# Reshaping a nanobody against a plasmid stabilization protein

Our target was a plasmid stabilization system protein from Archaeoglobaceae, possibly a single domain of it.

Target sequence: MNEVLLHKRVVKFLDKLDKRRKESILKVLKSLENFPLIRADIKKIGNRTYRMRTGDLRIIFDYIKDEDKIFVKLVDFRGKVYKKM

Starting nanobody: DVQLVESGGGLVQPGGSLRLSCAYSGSISSIDETDWYRQAPGKERELVAGILHRFGDYADSTNYADSVKGRFTISRDSAKNTVYLQMNSLKPEDTAVYYCNAVKYRSFSSVEYWGQGTQVTVSS

Computed backbone of the complex, before any changes:
């Protein structure tokens, strides 16, 4: 199983959310403990970097395979798409 | 158990240069990221530059605020357990207290350590 690490910006993002929403997102992030053996909308977008999409979320993470670690770099809502509209 | 010692601040004329140092002490075996922040009087602390030590073997392991790109360079000396901020072409608006921030990433959390800051004054 992977250890899931959160960049400090992700921690701060989660701390701004209400408790229910934060807990929901943490469950999604916890599922990455079983990456790559999970069923999710995940694409490789760089050397060790992956994008996961679920509901209204976008999650960017690195998979450091030789250390069995996931480093979550970004969590945001798809709201950036609305700003361009 | 991690302490940060900042040095290299001071008074400099516009266009001058300074090099800030952030040295780690204590029982540190790994720090994952070092960032420099600054805070001018009456303003919020803002990120200036950052460098990932761990997981950051990629081309984007360093980052800079737009206001300092091309003038400031962050670097590290792993043997001396020290991170540097080279500040060139200094401007009066760079006047601030500069803080070193070290980050250790853990399961579903992060731990941050802060220095006490070093004053940079660019006279106008």
């Amino acid at each position: 199983m992977n250890e899931v690490l959160l960049h400090k910006r992700v921690v701060k993002f989660l701390d701004k959310l209400d408790k229910r929403r934060k807990e929901s997102i943490l469950k999604v992030l916890k599922s990455l403990e079983n990456f790559p053996l999970i069923r999710a909308d995940i694409k490789k977008i760089g050397n060790r970097t992956y994008r996961m999409r679920t509901g209204d979320l976008r999650i960017i993470f690195d998979y450091i395979k030789d250390e069995d670690k996931i480093f979550v770099k970004l969590v945001d809502f798809r709201g950036k798409v609305y700003k361009k509209m | 158990d991690v302490q940060l010692v900042e040095s290299g601040g001071g008074l400099v004329q516009p266009g001058g240069s300074l090099r800030l140092s952030c040295a780690y002490s204590g029982s540190i075996s790994s720090i994952d990221e070092t960032d420099w922040y600054r805070q001018a009087p009456g303003k919020e602390r803002e990120l200036v530059a950052g460098i990932l030590h761990r997981f950051g073997d990629y081309a984007d392991s360093t980052n800079y605020a737009d206001s300092v790109k091309g003038r400031f360079t962050i670097s590290r000396d792993s043997a001396k357990n020290t991170v540097y901020l080279q500040m060139n072409s200094l401007k009066p608006e760079d006047t601030a207290v500069y803080y070193c921030n070290a980050v250790k990433y853990r399961s579903f959390s992060s731990v941050e350590y802060w220095g006490q800051g070093t004053q940079v004054t660019v006279s106008s």

The site combined strand residues, including Glu3 through Leu6, Ile64 and Phe71, with helical residues such as Lys8, Val11, Leu29 and Lys30. Loops contributed His7, Arg48 and Glu67. The nanobody met this surface mainly through its CDR2 and CDR3 loops, and I number both chains sequentially, without an antibody scheme.

Every structure and binding effect you will meet here came from computation, and none from measurement. Each variant changed a nanobody residue and was compared with the baseline, the best design up to that point.

## Arg54Pro

The prediction for Arg54Pro was that binding went up, making it the new baseline. In CDR2, the arginine had formed a salt bridge with the target's Glu67 but also sat near the like charge of its Lys69. Proline made no lasting contact, and the binder's Asp57 came near the target's Asp66, another like-charge pairing. Relief from Lys69 or a stiffer loop may have helped, though the contacts did not settle it.

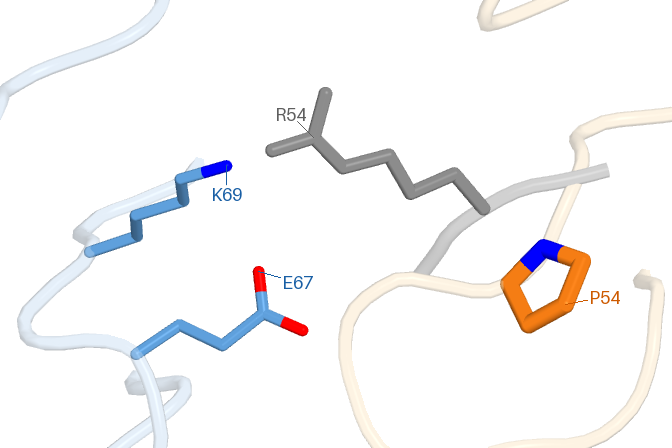
Arg54Pro is shown by Glu67 and Lys69, with the old side chain gray, the new one orange and target residues blue. Here and below, any dashes link polar atoms that lie close in one sampled model; only those that persist from model to model count as bonds in the text.

## Tyr105Asn

On this prediction, Tyr105Asn made binding much weaker. This CDR3 tyrosine had lain against the target's Leu5, Leu6, His7, Lys8 and Phe71, and hydrogen-bonded to His7. With asparagine, no reliable complex emerged. A small polar amide presumably could not replace that broad ring.

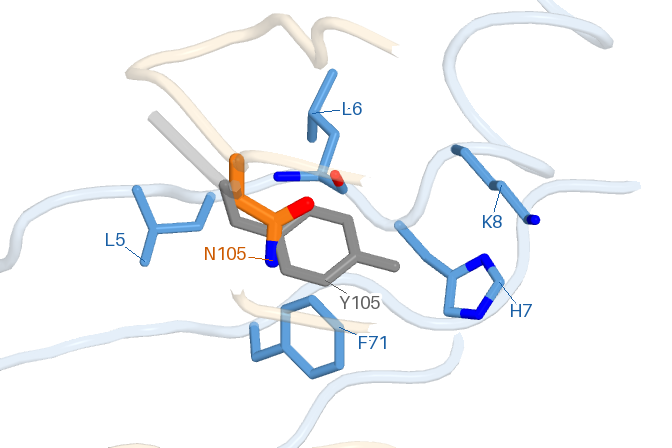
Tyr105Asn is shown with the target's Leu5, Leu6, His7, Lys8 and Phe71.

## Ser107Arg

Ser107Arg gave roughly equal predicted affinity, so the baseline stood. In CDR3, serine's hydrogen bond to the target's Glu3 gave way to a salt bridge with the target's Glu33. One polar link apparently paid for the other.

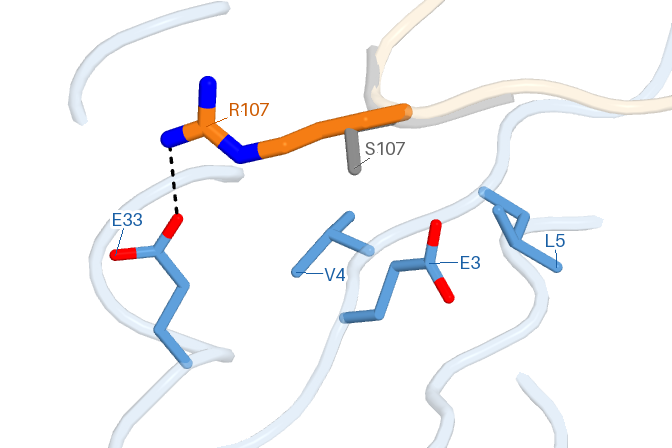
Ser107Arg appears beside the target's Glu3, Val4, Leu5 and Glu33.

## Gly56Gln

Following Gly56Gln, the binder was expected to hold about as tightly as before, and the glycine stayed. Both residues hydrogen-bonded to the target's Glu67 through the CDR2 backbone, which needs no particular side chain. New contacts from the binder's Phe55 to Glu67, and its Tyr58 to the target's Asp62, brought no clear benefit.

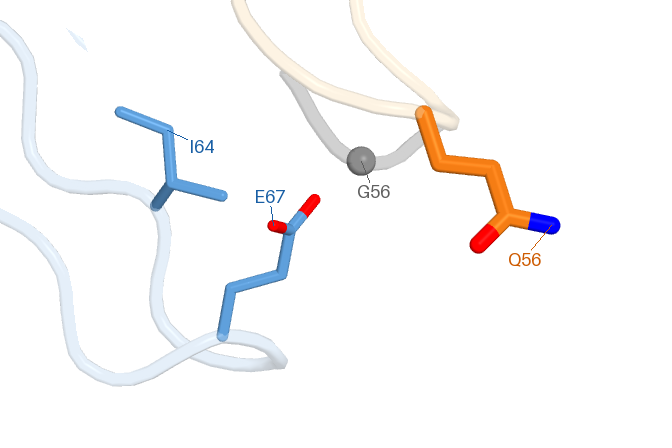
Gly56Gln is drawn with the target's Ile64 and Glu67.

## Tyr105Met

For Tyr105Met, the computed call was that binding went down. Of the tyrosine's partners, methionine kept only Phe71. The binder's Tyr58 picked up the target's Asp62 and Phe71, but its Ser110 and Glu112 stopped resting against Lys8. A flexible, greasy chain seemed only a partial substitute for a flat ring with a hydroxyl.

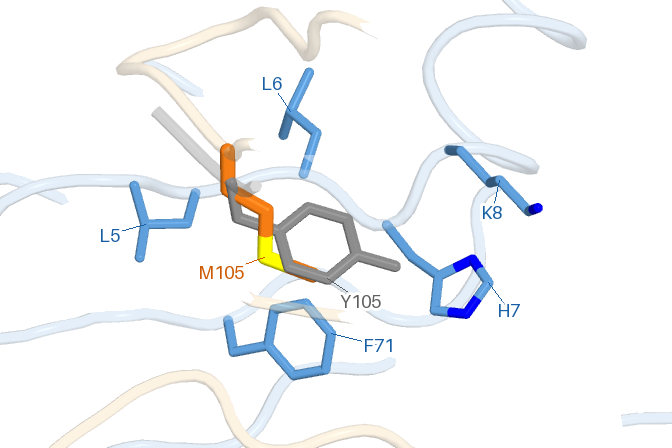
Tyr105Met is set against the target's Leu5 through Lys8 and Phe71.

## Glu33Gln

The binder's Glu33Gln, in CDR1, was predicted to weaken binding. Glutamine preserved the hydrogen bond to the target's His7, yet the binder's Tyr105 lost its own bond to His7, Ser110 left the target's Lys8, and Glu112 lost its salt bridge to that lysine. I would infer that the negative charge helped organize this basic patch.

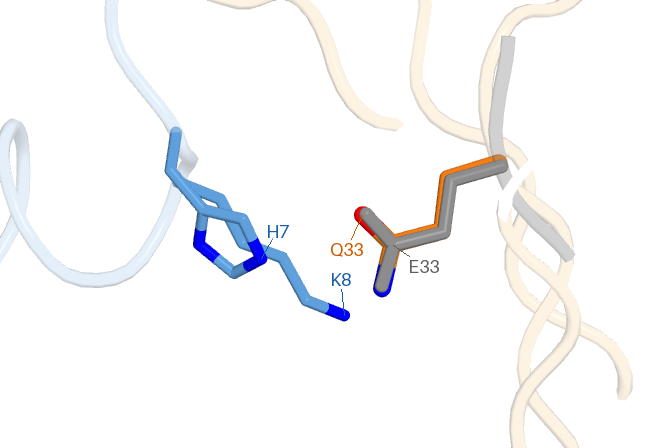
The binder's Glu33Gln is shown near the target's His7 and Lys8.

## Phe108Thr

Phe108Thr brought a large loss in predicted affinity. This CDR3 phenylalanine had nestled against the target's Val4, Leu29 and Lys30, while its backbone hydrogen-bonded to that of Val4. The threonine variant found no dependable placement. Short and partly polar, threonine probably left this hydrophobic patch uncovered.

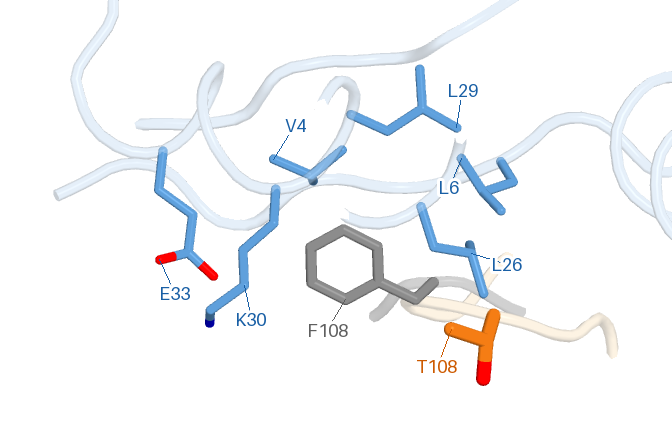
Phe108Thr is shown among the target's Val4, Leu6, Leu26, Leu29, Lys30 and Glu33.

## Ser109Thr

With Ser109Thr, the modelled grip was about as tight as the baseline's, and the change was set aside. Either residue at this CDR3 position only grazed the target's Leu6 and Val11, so the extra methyl group apparently had little to offer.

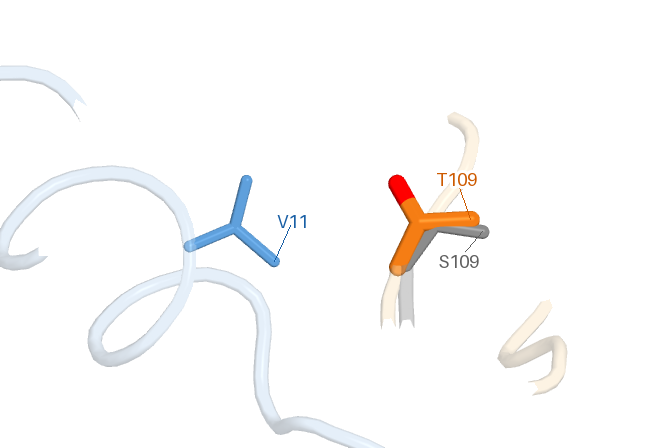
Ser109Thr appears next to the target's Val11.

## Tyr105Ser

The prediction for Tyr105Ser had binding sharply down, with no trustworthy arrangement of the complex. Serine offered a hydroxyl, but no ring to cover the target's Leu5 through Lys8 and Phe71. Methionine had cost less than either small polar residue, suggesting that nonpolar bulk mattered here and that tyrosine supplied it best.

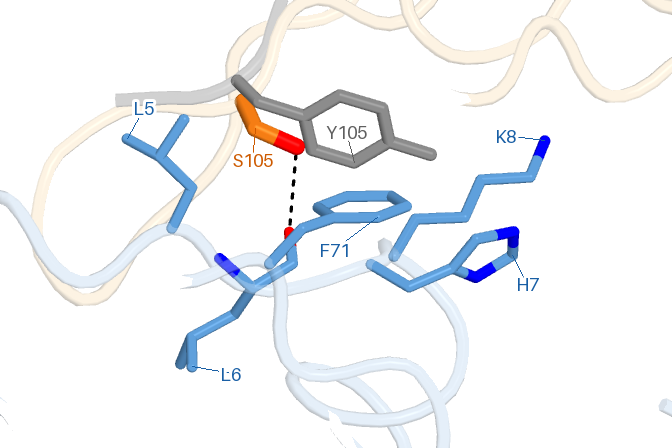
Tyr105Ser is drawn with the target's Leu5 through Lys8 and Phe71.

## Phe108Leu

On this prediction, Phe108Leu made little difference, and phenylalanine remained. Leucine kept the backbone bond to the target's Val4 and the packing against Val4, Leu29 and Lys30. The binder's Tyr105 and Ser107 lost hydrogen bonds and its Ser110 left Lys8, without evident cost. Set beside threonine, this suggested that the position needed a sizeable hydrophobic group, aromatic or otherwise.

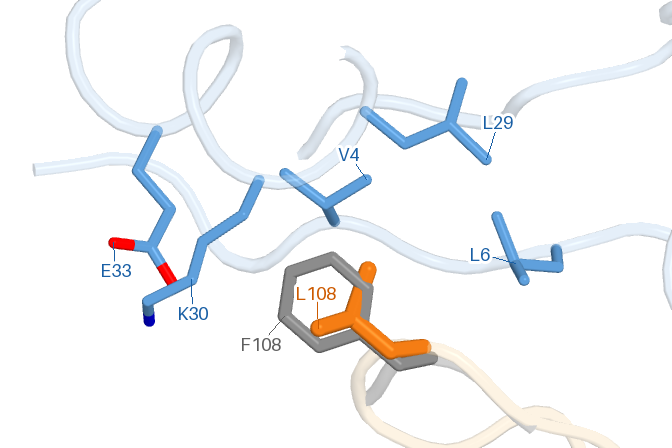
Phe108Leu sits among the target's Val4, Leu6, Leu29, Lys30 and Glu33.

## Leu52Met

Leu52Met came out level in predicted affinity and was not adopted. Both side chains leaned from CDR2 onto the target's Phe71, and their similar size and greasiness likely made them interchangeable.

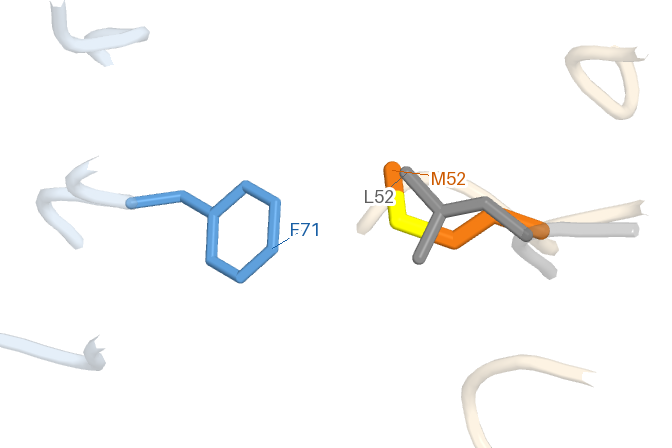
Leu52Met is shown beside the target's Phe71.

## Tyr58Asp

After Tyr58Asp, the binder was expected to bind much as before, leaving the baseline in place. The CDR2 tyrosine had rested against the target's Arg48, and aspartate formed a salt bridge with it instead. Arginine can partner a ring or an acid, and neither seemed preferable.

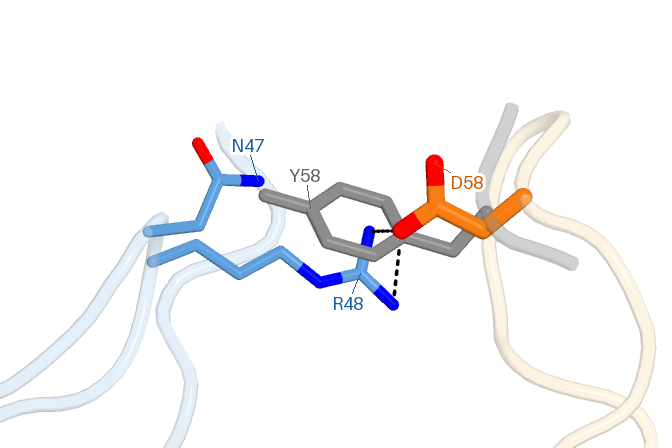
Tyr58Asp appears with the target's Asn47 and Arg48.

## Glu112Asp

For Glu112Asp, the computed verdict was that binding fell. The CDR3 glutamate had lain along the target's Lys8 and formed salt bridges with Lys8 and Lys12. Aspartate held no stable contact, while the binder's Ser107 lost its bond to Glu3 and its Ser110 left Lys8. The charge was unchanged, so the side chain, one carbon shorter, probably lacked the reach.

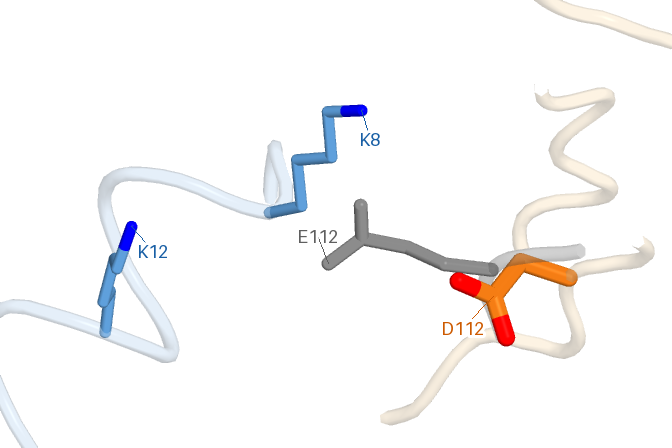
Glu112Asp is drawn with the target's Lys8 and Lys12.

## Tyr58Ser

Tyr58Ser was predicted to leave binding essentially unchanged, so tyrosine stayed. Serine replaced the ring's contact with the target's Arg48 by a hydrogen bond. With a ring, an acid and a small alcohol all faring alike, this position looked permissive.

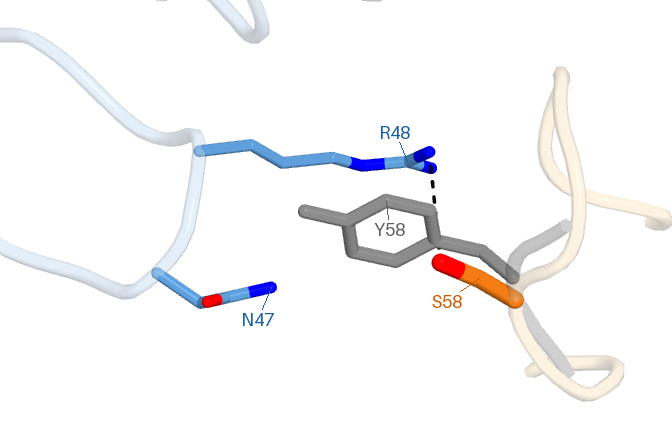
Tyr58Ser is shown by the target's Asn47 and Arg48.

## Phe55Lys

Phe55Lys produced a steep drop in predicted affinity. From CDR2, the phenylalanine had covered the target's Leu5, Ile64 and Phe71. Lysine abandoned that cluster and lay against the target's Glu67. A charged tip is costly to bury, which plausibly explained why this nonpolar surface went unfilled.

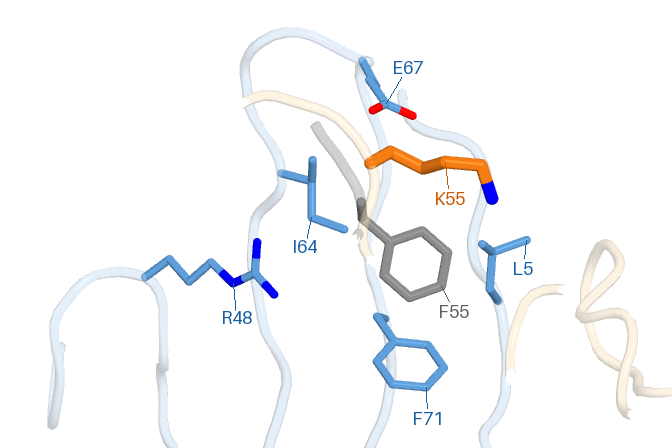
Phe55Lys appears among the target's Leu5, Arg48, Ile64, Glu67 and Phe71.

## Arg106Tyr

Following Arg106Tyr, the expected hold on the target was about the same, and the baseline held. The CDR3 arginine had only brushed the target's Glu3 through Leu6, and tyrosine likewise skimmed Val4 through Leu6. Neither side chain seemed to contribute much.

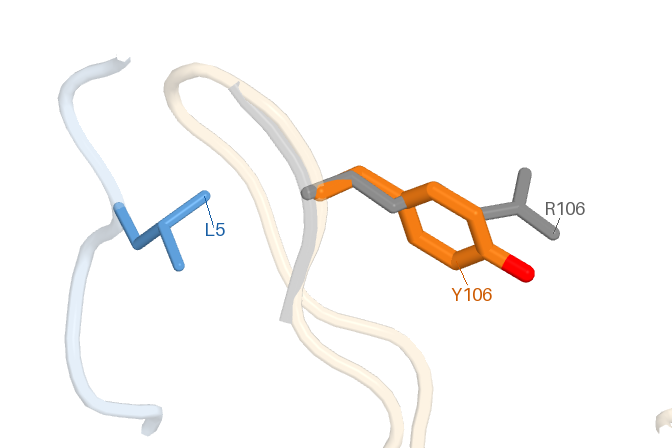
Arg106Tyr is drawn near the target's Leu5.

## Ser110Leu

The call for Ser110Leu was that predicted binding rose, and it became the baseline. This CDR3 serine had rested on the target's Lys8, whereas leucine reached Val11 too. The binder's Tyr105 gained a hydrogen bond to the Lys8 backbone, and its Ser107 now bonded to Glu3 through its own backbone. The binder's Glu112 gave up its packing on Lys8 and its salt bridge to Lys12. Covering the valine and the lysine's hydrocarbon stem likely outweighed those losses.

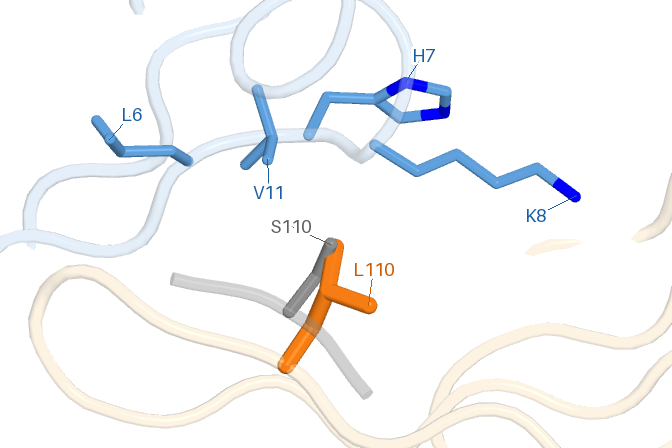
Ser110Leu is shown with the target's Leu6, His7, Lys8 and Val11.

## Leu110Asp

On this prediction, Leu110Asp made binding far weaker, and leucine stayed. Where leucine had covered the target's Lys8 and Val11, aspartate yielded no convincing complex. A nearby lysine might tempt you to add an acid, but this position seemed to face nonpolar surface. Since small, neutral serine had been tolerated, burying a charge was the likely problem.

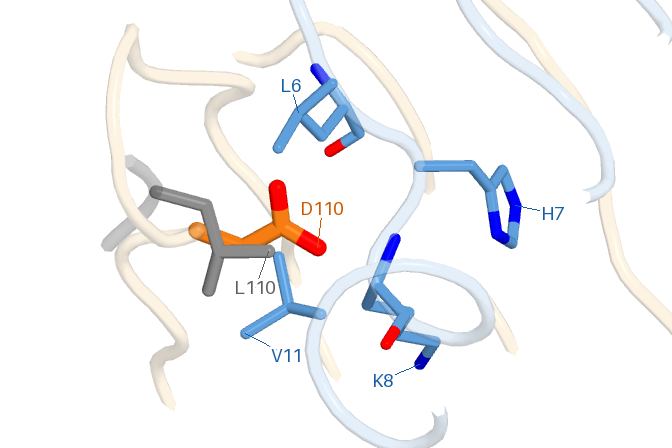
Leu110Asp is laid onto the earlier design's pose, with the target's Leu6, His7, Lys8 and Val11.

## The resulting design

The best design carried Arg54Pro + Ser110Leu. It was predicted to bind far better than the starting nanobody, with a confidently modelled interface.

Final sequence: DVQLVESGGGLVQPGGSLRLSCAYSGSISSIDETDWYRQAPGKERELVAGILHPFGDYADSTNYADSVKGRFTISRDSAKNTVYLQMNSLKPEDTAVYYCNAVKYRSFSLVEYWGQGTQVTVSS

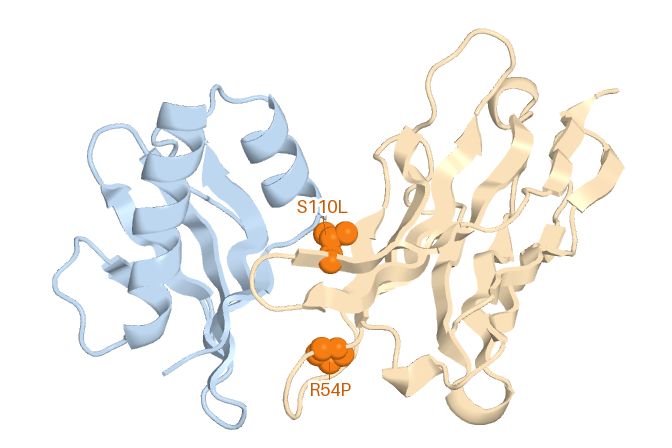
The whole complex is shown with the target pale blue, the binder pale orange and the side chains that differ from the start as orange spheres.

## What this target wanted

The predictions favored hydrophobic anchors on the binder: tyrosine at 105 across the target's Leu5 through His7 and Phe71, phenylalanine at 55 over Leu5, Ile64 and Phe71, and phenylalanine or leucine at 108 against Val4 and Leu29. Leucine at 110 extended that cover to Val11, and proline was preferred to arginine at 54.

Around the target's His7 and Lys8, they favored glutamate at binder positions 33 and 112, where both charge and reach appeared to matter. The binder's Asp35, Tyr37, Asn101 and Val103 also engaged Lys8, but were never varied. Binder positions 52, 56, 58, 106, 107 and 109 accepted the changes tried, without clear gain.

On this computed evidence, I would avoid small polar residues at binder positions 105 and 108, methionine at 105, lysine at 55 and aspartate at 110, and I would neither neutralize the binder's Glu33 nor shorten its Glu112.